Student: The target is ClpS, the adapter protein of the ATP-dependent Clp protease, from Micrococcales.

Its sequence is: MAQQRTQPTRTAVTGPTAPETTPEGGLGLLERPQEQTPWRVLVWNDPVNLMSYVTWVFRTHFGHSQAQAHRLMLQVHEDGRAVVFTGSREEAERHTAAMHGYGLWATFEKDGE

The starting design, an 83-residue minibinder, is: SPMTLVEWFEILMANGYEMTEELQGMAADVLDRMVASGEPINAQQRFILKEILEALQEALEEEEEDDEEIRYLINQAEKILAR

The two are predicted to dock like this:
């Protein structure tokens, strides 16, 4: 058993303090980090829905605490909209469809747009 | 125009969830119209009806005597939810 002790480079060589940008690495930048840009789900204010119902939906569907669900509902009511989820495009599509099933006005979009 | 379920529930919430005789009478009117119409209910109406049912069942359990109006309201809400 001749284990080649090419020491694994899973050391923190590119560790938490290293600049993530490669100042000279033009070729390493060809791949956009788009998988790191999450998609977000927005719920928009709709006056036909009770504030308590919207809060309940956020608790039941997303598993939020009462305090978090209420805060999100207040953002919908007071600011006109709230971001209720961020993640993959597929997840955002599923959550948006679920919000529509609850009778809420919801959309999804790529974060940062 | 006739009071909707949502509007009635807003009044109940403003009254601290106290199901007074006046609110019970208003609920009976709303629920009777919904039963008679046969129209499908939306998700918010279903949520309200389930909240009402839970509160009515708790109120019935806390009393030593059956409350005829509370049982009537439970029956009407259950008819709507079963559709």
């Amino acid at each position: 058993m001749a284990q080649q002790r090419t020491q694994p480079t899973r050391t923190a060589v590119t560790g938490p303090t290293a600049p993530e940008t490669t100042p000279e690495g033009g070729l390493g930048l060809l791949e956009r980090p788009q998988e790191q840009t999450p998609w977000r789900v927005l719920v928009w204010n709709d006056p036909v829905n009770l504030m308590s119902y919207v809060t309940w939906v956020f608790r039941t569907h997303f598993g939020h605490s009462q305090a978090q669900a209420h805060r999100l509902m207040l953002q919908v009511h007071e600011d006109g909209r709230a971001v209720v989820f961020t993640g993959s495009r597929e997840e955002a599509e599923r959550h948006t469809a679920a919000m529509h099933g609850y009778g809420l006005w919801a959309t999804f979009e790529k974060d940062g747009e | 125009s006739p009071m909707t379920l949502v509007e009635w529930f807003e009044i109940l919430m403003a009254n601290g969830y106290e199901m007074t005789e006046e609110l019970q009478g208003m609920a009976a009117d709303v629920l009777d119209r919904m039963v008679a119409s046969g129209e499908p209910i939306n998700a918010q109406q279903r949520f309200i009806l389930k909240e009402i049912l839970e509160a009515l069942q708790e109120a019935l359990e806390e009393e030593e005597e059956d409350d005829e109006e509370i049982r009537y309201l439970i029956n009407q809400a259950e008819k709507i939810l079963a559709r």

Which site does it face?

Tutor: It covers a target loop carrying Val48, Asn49 and Leu50, along with the target's helical residues Tyr53, Trp56 and Tyr102. Every structure and binding outcome we discuss is computed, not measured.

Student: The first round is p.Ala43Arg, in binder helix 3, where alanine rests against target Tyr102. What happens?

Tutor: It is expected to hurt badly, so the starting design remains our reference, the best so far. No reliable complex is predicted, perhaps because long, charged arginine fits poorly beside that ring.

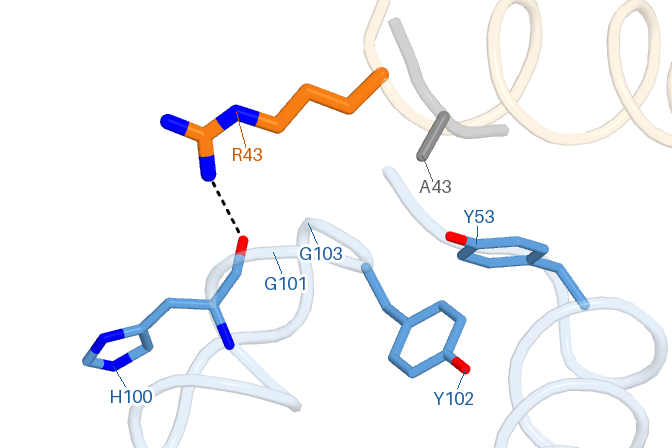
Binder change p.Ala43Arg, with the old side chain gray, the new one orange, and target Tyr53, His100, Gly101, Tyr102 and Gly103 blue. Dashes in these pictures mark polar contacts in a single prediction; some don't hold up in repeat predictions, and the text doesn't count them.

Student: Binder Gln44, also in helix 3, hydrogen-bonds to the backbone of target Val48 and Leu50 and touches Asn49, Leu50 and Tyr53. What about p.Gln44Phe?

Tutor: It greatly underperforms the reference in silico. The binder's placement becomes uncertain, plausibly because phenylalanine cannot make those hydrogen bonds.

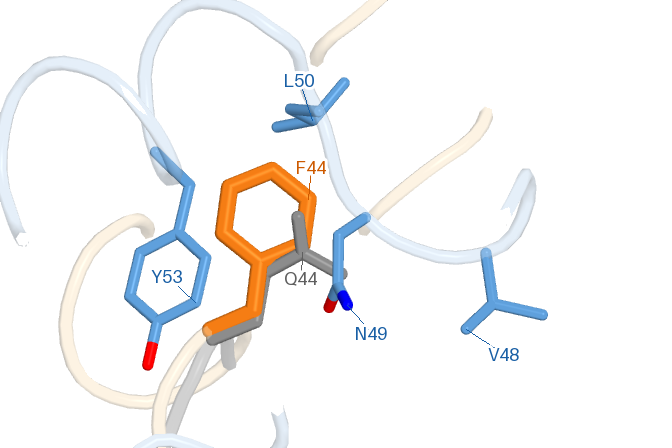
The p.Gln44Phe variant laid onto the reference pose, with target Val48, Asn49, Leu50 and Tyr53.

Student: And something smaller against that loop, p.Gln44Val?

Tutor: By the model, that is far less likely to bind. No convincing arrangement emerges; valine presumably lacks both the reach and the polar tip.

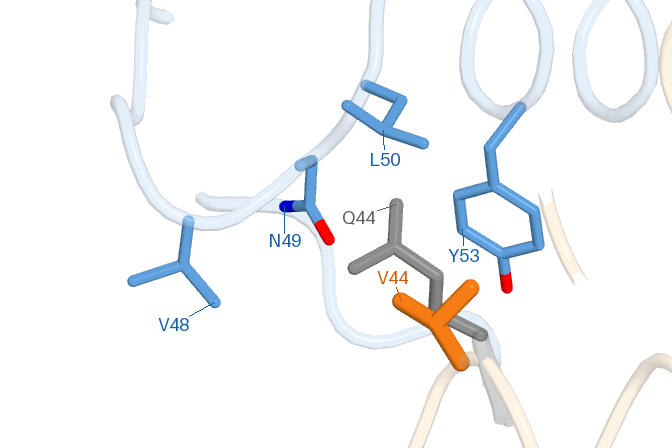
Change p.Gln44Val beside target Val48, Asn49, Leu50 and Tyr53.

Student: Binder Phe47, in helix 3, lies against target Tyr53 and Trp56. How does p.Phe47Val fare?

Tutor: It underperforms in silico by a wide margin. The prediction cannot place the binder reliably, suggesting that valine covers too little of those aromatic rings.

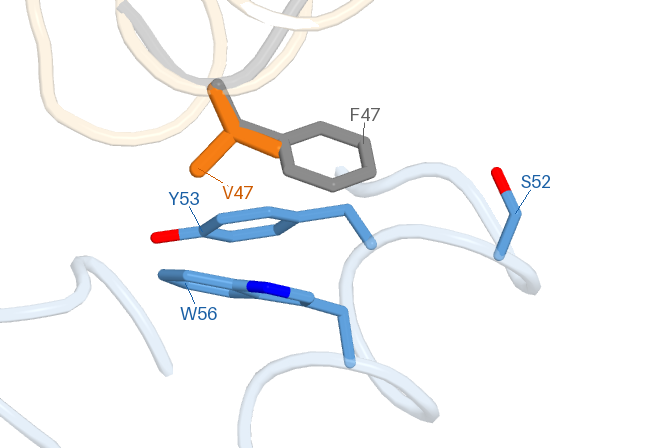
The p.Phe47Val variant laid onto the reference pose, with target Ser52, Tyr53 and Trp56.

Student: What if p.Phe47Arg puts a longer side chain against those rings?

Tutor: That is also expected to hurt severely, and no dependable pose results. Arginine can stack on aromatics, but its charge and flexibility probably suit this patch poorly.

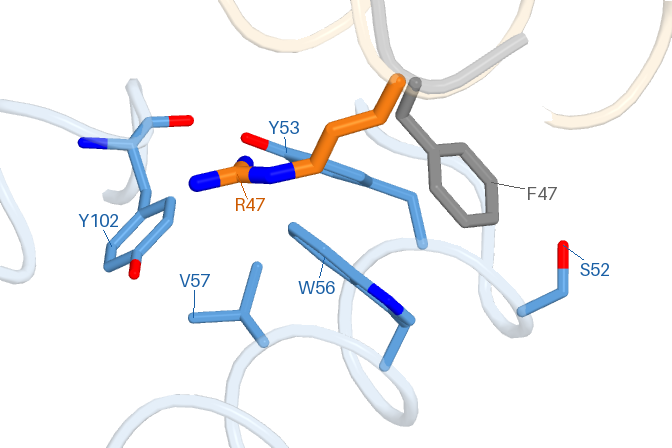
The p.Phe47Arg variant laid onto the reference pose, with target Ser52, Tyr53, Trp56, Val57 and Tyr102.

Student: Back at the binder glutamine that bonds to the target loop, what does p.Gln44Lys do?

Tutor: It makes binding much less likely, by the model, and leaves the complex uncertain. Lysine donates hydrogen bonds but, unlike an amide, cannot also accept them, which may matter against a backbone.

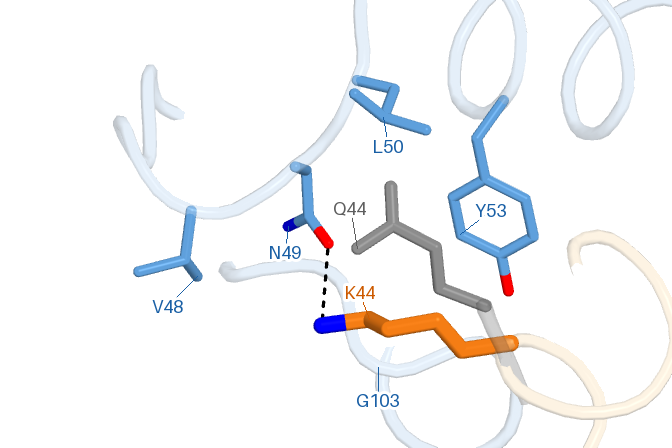
Change p.Gln44Lys near target Val48, Asn49, Leu50, Tyr53 and Gly103.

Student: How about p.Ala43Pro, replacing the alanine that touches target Tyr102?

Tutor: It outperforms the starting design in silico and becomes the reference. Proline touches the same tyrosine, so no new partner explains the gain. Its compact ring may fit more snugly or stiffen the local backbone.

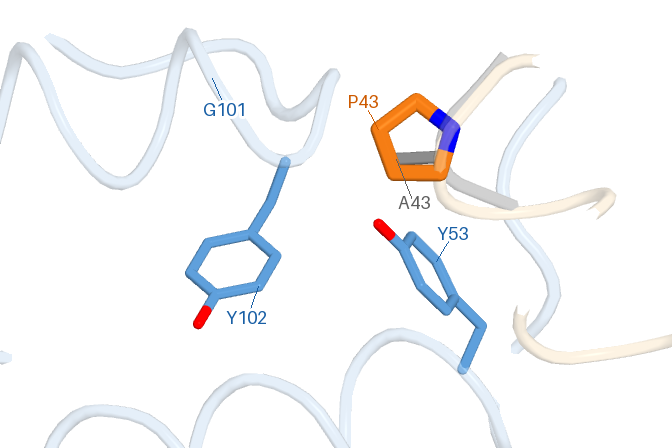
Change p.Ala43Pro beside target Tyr53, Gly101 and Tyr102.

Student: With binder Pro43 in place, what comes of p.Gln44Thr, trading the loop-bonding amide for a hydroxyl?

Tutor: It is expected to hurt greatly. The binder finds no trustworthy position, probably because threonine is too short to reach the target backbone.

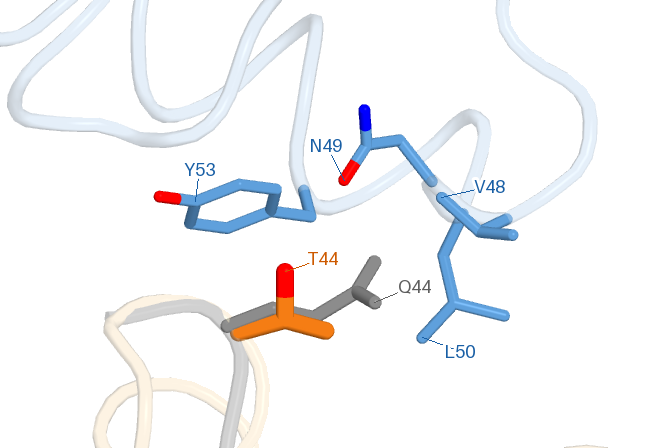
The p.Gln44Thr variant laid onto the reference pose, with target Val48, Asn49, Leu50 and Tyr53.

Student: That glutamine also leans on target Leu50 and Tyr53. What about the hydrophobic p.Gln44Ile?

Tutor: In silico it underperforms heavily, with no clear docking. Nonpolar contact apparently cannot replace the hydrogen bonds.

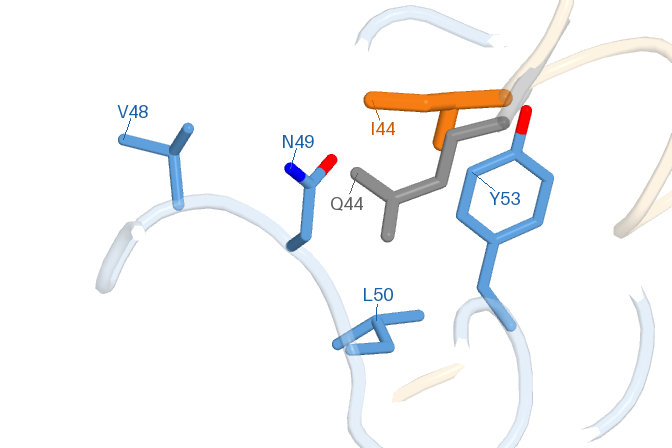
Change p.Gln44Ile with target Val48, Asn49, Leu50 and Tyr53.

Student: In binder helix 1, Met13 only grazes target Leu50 and Ser52. What follows from p.Met13Glu?

Tutor: It is expected to help greatly, and joins Pro43 in the reference. Binder Glu13 hydrogen-bonds to target Ser52. A carboxylate is a good acceptor, so the gain likely comes from turning a marginal contact into a defined polar one.

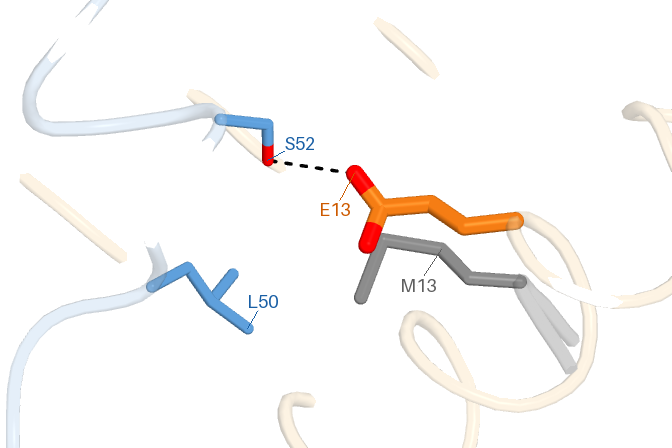
Change p.Met13Glu beside target Leu50 and Ser52.

Student: In this reference, binder Phe47 touches target Ser52 as well as Tyr53 and Trp56. How does p.Phe47Ile compare?

Tutor: The model rates it far less likely to bind and offers no reliable complex. Isoleucine is hydrophobic, but its branched shape probably cannot mimic a flat ring.

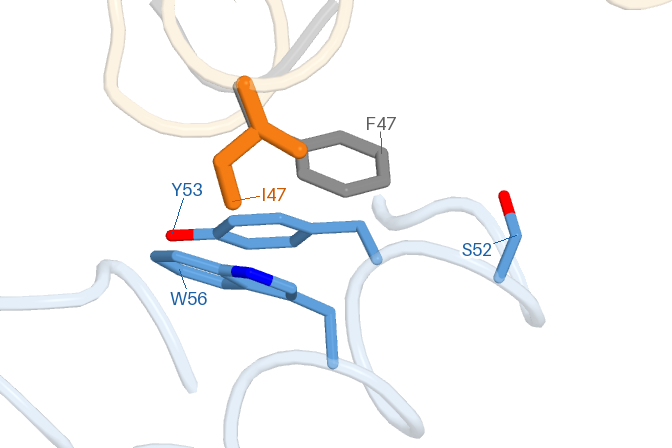
The p.Phe47Ile variant laid onto the reference pose, with target Ser52, Tyr53 and Trp56.

Student: And p.Phe47Asn, facing those same three residues?

Tutor: It sharply underperforms in silico. The pose is unresolved, plausibly because a small polar amide gives up most of the nonpolar packing.

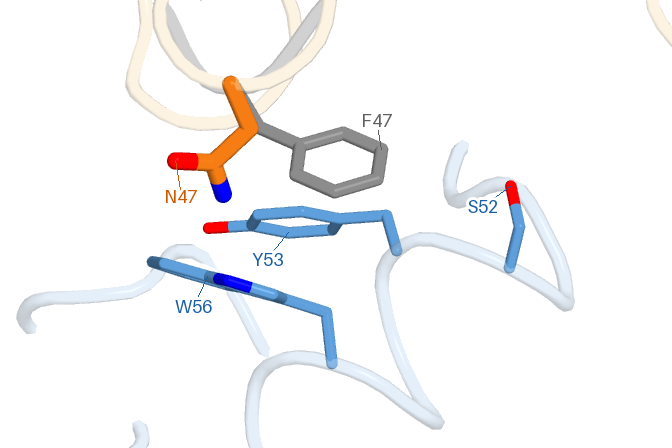
The p.Phe47Asn variant laid onto the reference pose, with target Ser52, Tyr53 and Trp56.

Student: What does p.Phe47Met do on that patch?

Tutor: It too is expected to hurt substantially. This time there is a modelled pose, in which methionine meets target Tyr53 and Trp56 but not Ser52. Reaching the rings seems insufficient without phenylalanine's broad, rigid face.

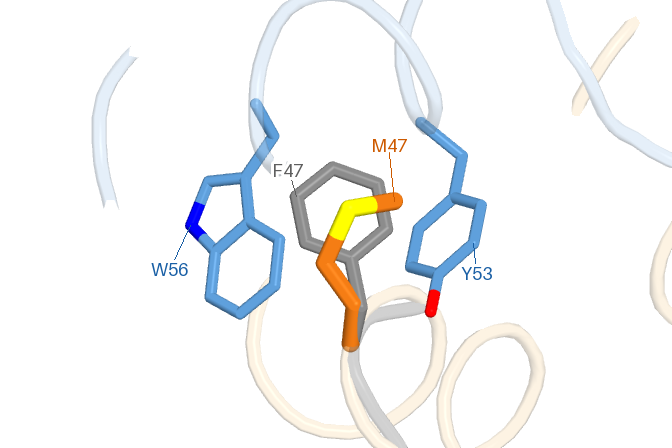
Change p.Phe47Met, with the reference binder laid onto the new pose beside target Tyr53 and Trp56.

Student: Binder Glu10, in helix 1, sits against target Leu50. What is the result of p.Glu10Thr?

Tutor: It performs about the same in silico, so the reference keeps glutamate. Threonine only brushes Leu50, which suggests that close contact here contributes little.

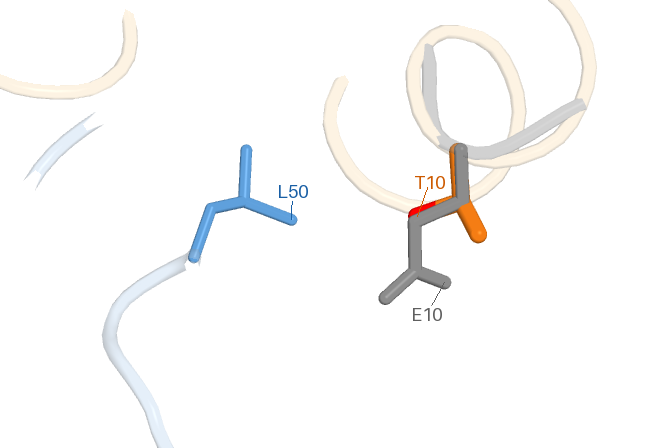
Change p.Glu10Thr beside target Leu50.

Student: Its binder neighbour Phe9 also contacts target Leu50. What about p.Phe9Met?

Tutor: That is expected neither to help nor to hurt, and is not carried forward. Methionine still touches Leu50, although binder Gln44 loses its packing against that leucine. Either hydrophobic side chain appears adequate here.

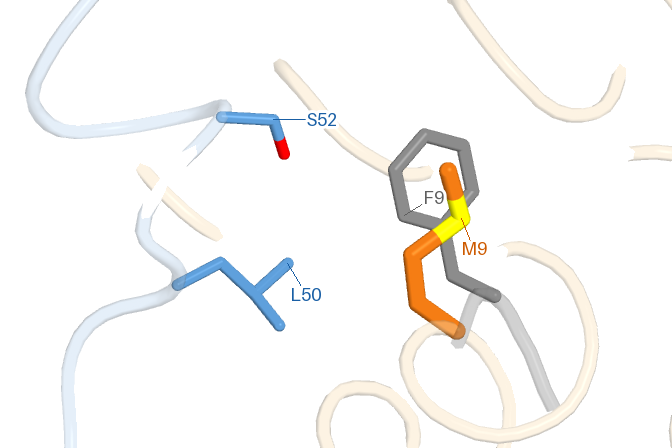
Change p.Phe9Met near target Leu50 and Ser52.

Student: How does the round with p.Gln44Tyr go, replacing the amide bonded to the target backbone with a hydroxyl-bearing ring?

Tutor: Binding becomes far less likely, by the model. No credible placement appears; the bulky ring probably cannot put its hydroxyl where the amide sits.

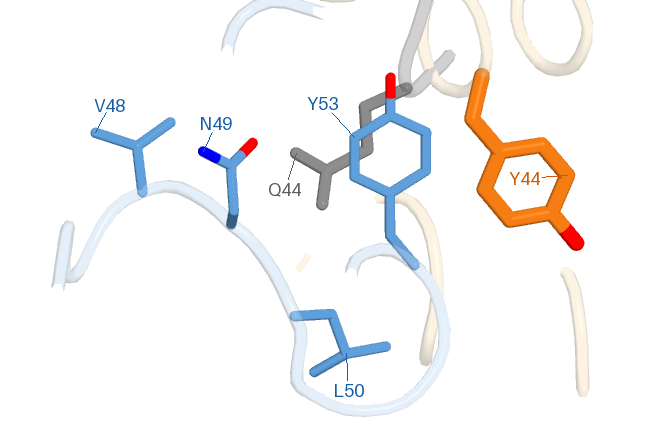
Change p.Gln44Tyr with target Val48, Asn49, Leu50 and Tyr53.

Student: Binder Ile52, in helix 3, makes no consistent contact with the target. What does p.Ile52Thr do?

Tutor: It outperforms the reference in silico and is kept. Threonine has no lasting target partner either, so the contacts do not explain this. An effect on the binder's own helix packing is possible, but speculative.

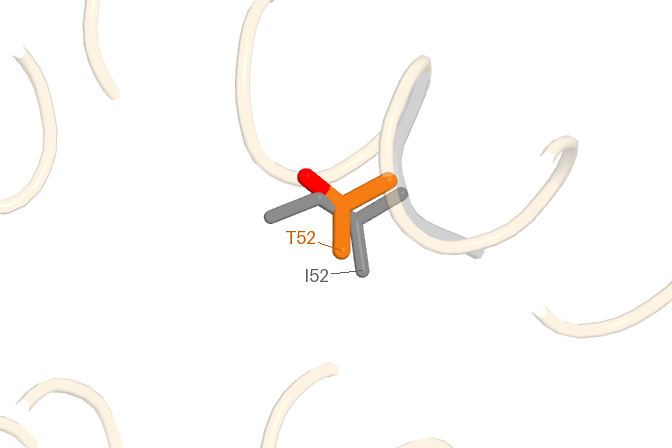
Change p.Ile52Thr, with no target residue near enough to be drawn.

Student: Which design is best overall?

Tutor: The one combining p.Met13Glu, p.Ala43Pro and p.Ile52Thr. It far outperforms the starting design in silico, and its interface is predicted with confidence.

Its sequence is: SPMTLVEWFEILEANGYEMTEELQGMAADVLDRMVASGEPINPQQRFILKETLEALQEALEEEEEDDEEIRYLINQAEKILAR

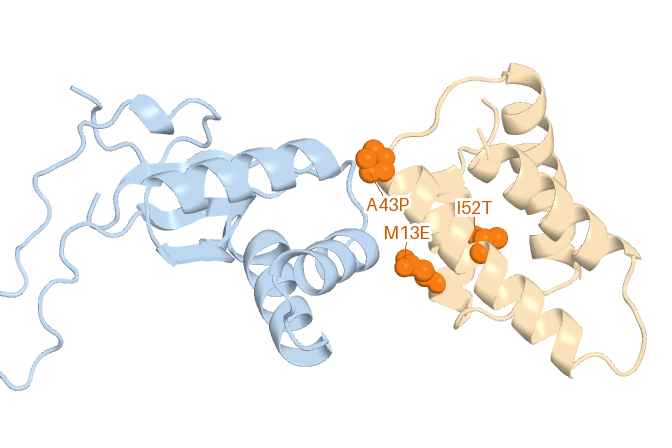
The whole final complex, with the target pale blue, the binder pale orange, and side chains that differ from the start as orange spheres.

Student: So what does this target want from a binder?

Tutor: The predictions favor two anchors on binder helix 3. One is glutamine at 44, whose amide reaches the backbone of target Val48 and Leu50. The other is phenylalanine at 47, whose ring lies against target Ser52, Tyr53 and Trp56.

Around them, they favor compact proline at binder position 43 against target Tyr102, and glutamate at 13 to hydrogen-bond with target Ser52. Binder Val6, Phe9, Glu10 and Ile48 surround target Leu50, with methionine tolerated at 9 and threonine at 10. Outside the contacts, threonine is preferred to isoleucine at binder position 52.

They argue against arginine at binder position 43, against aromatic, branched or positively charged replacements at 44, and against aliphatic, polar or charged replacements at 47. At both anchors, keeping only the general polarity or hydrophobicity appears insufficient without the matching length and shape.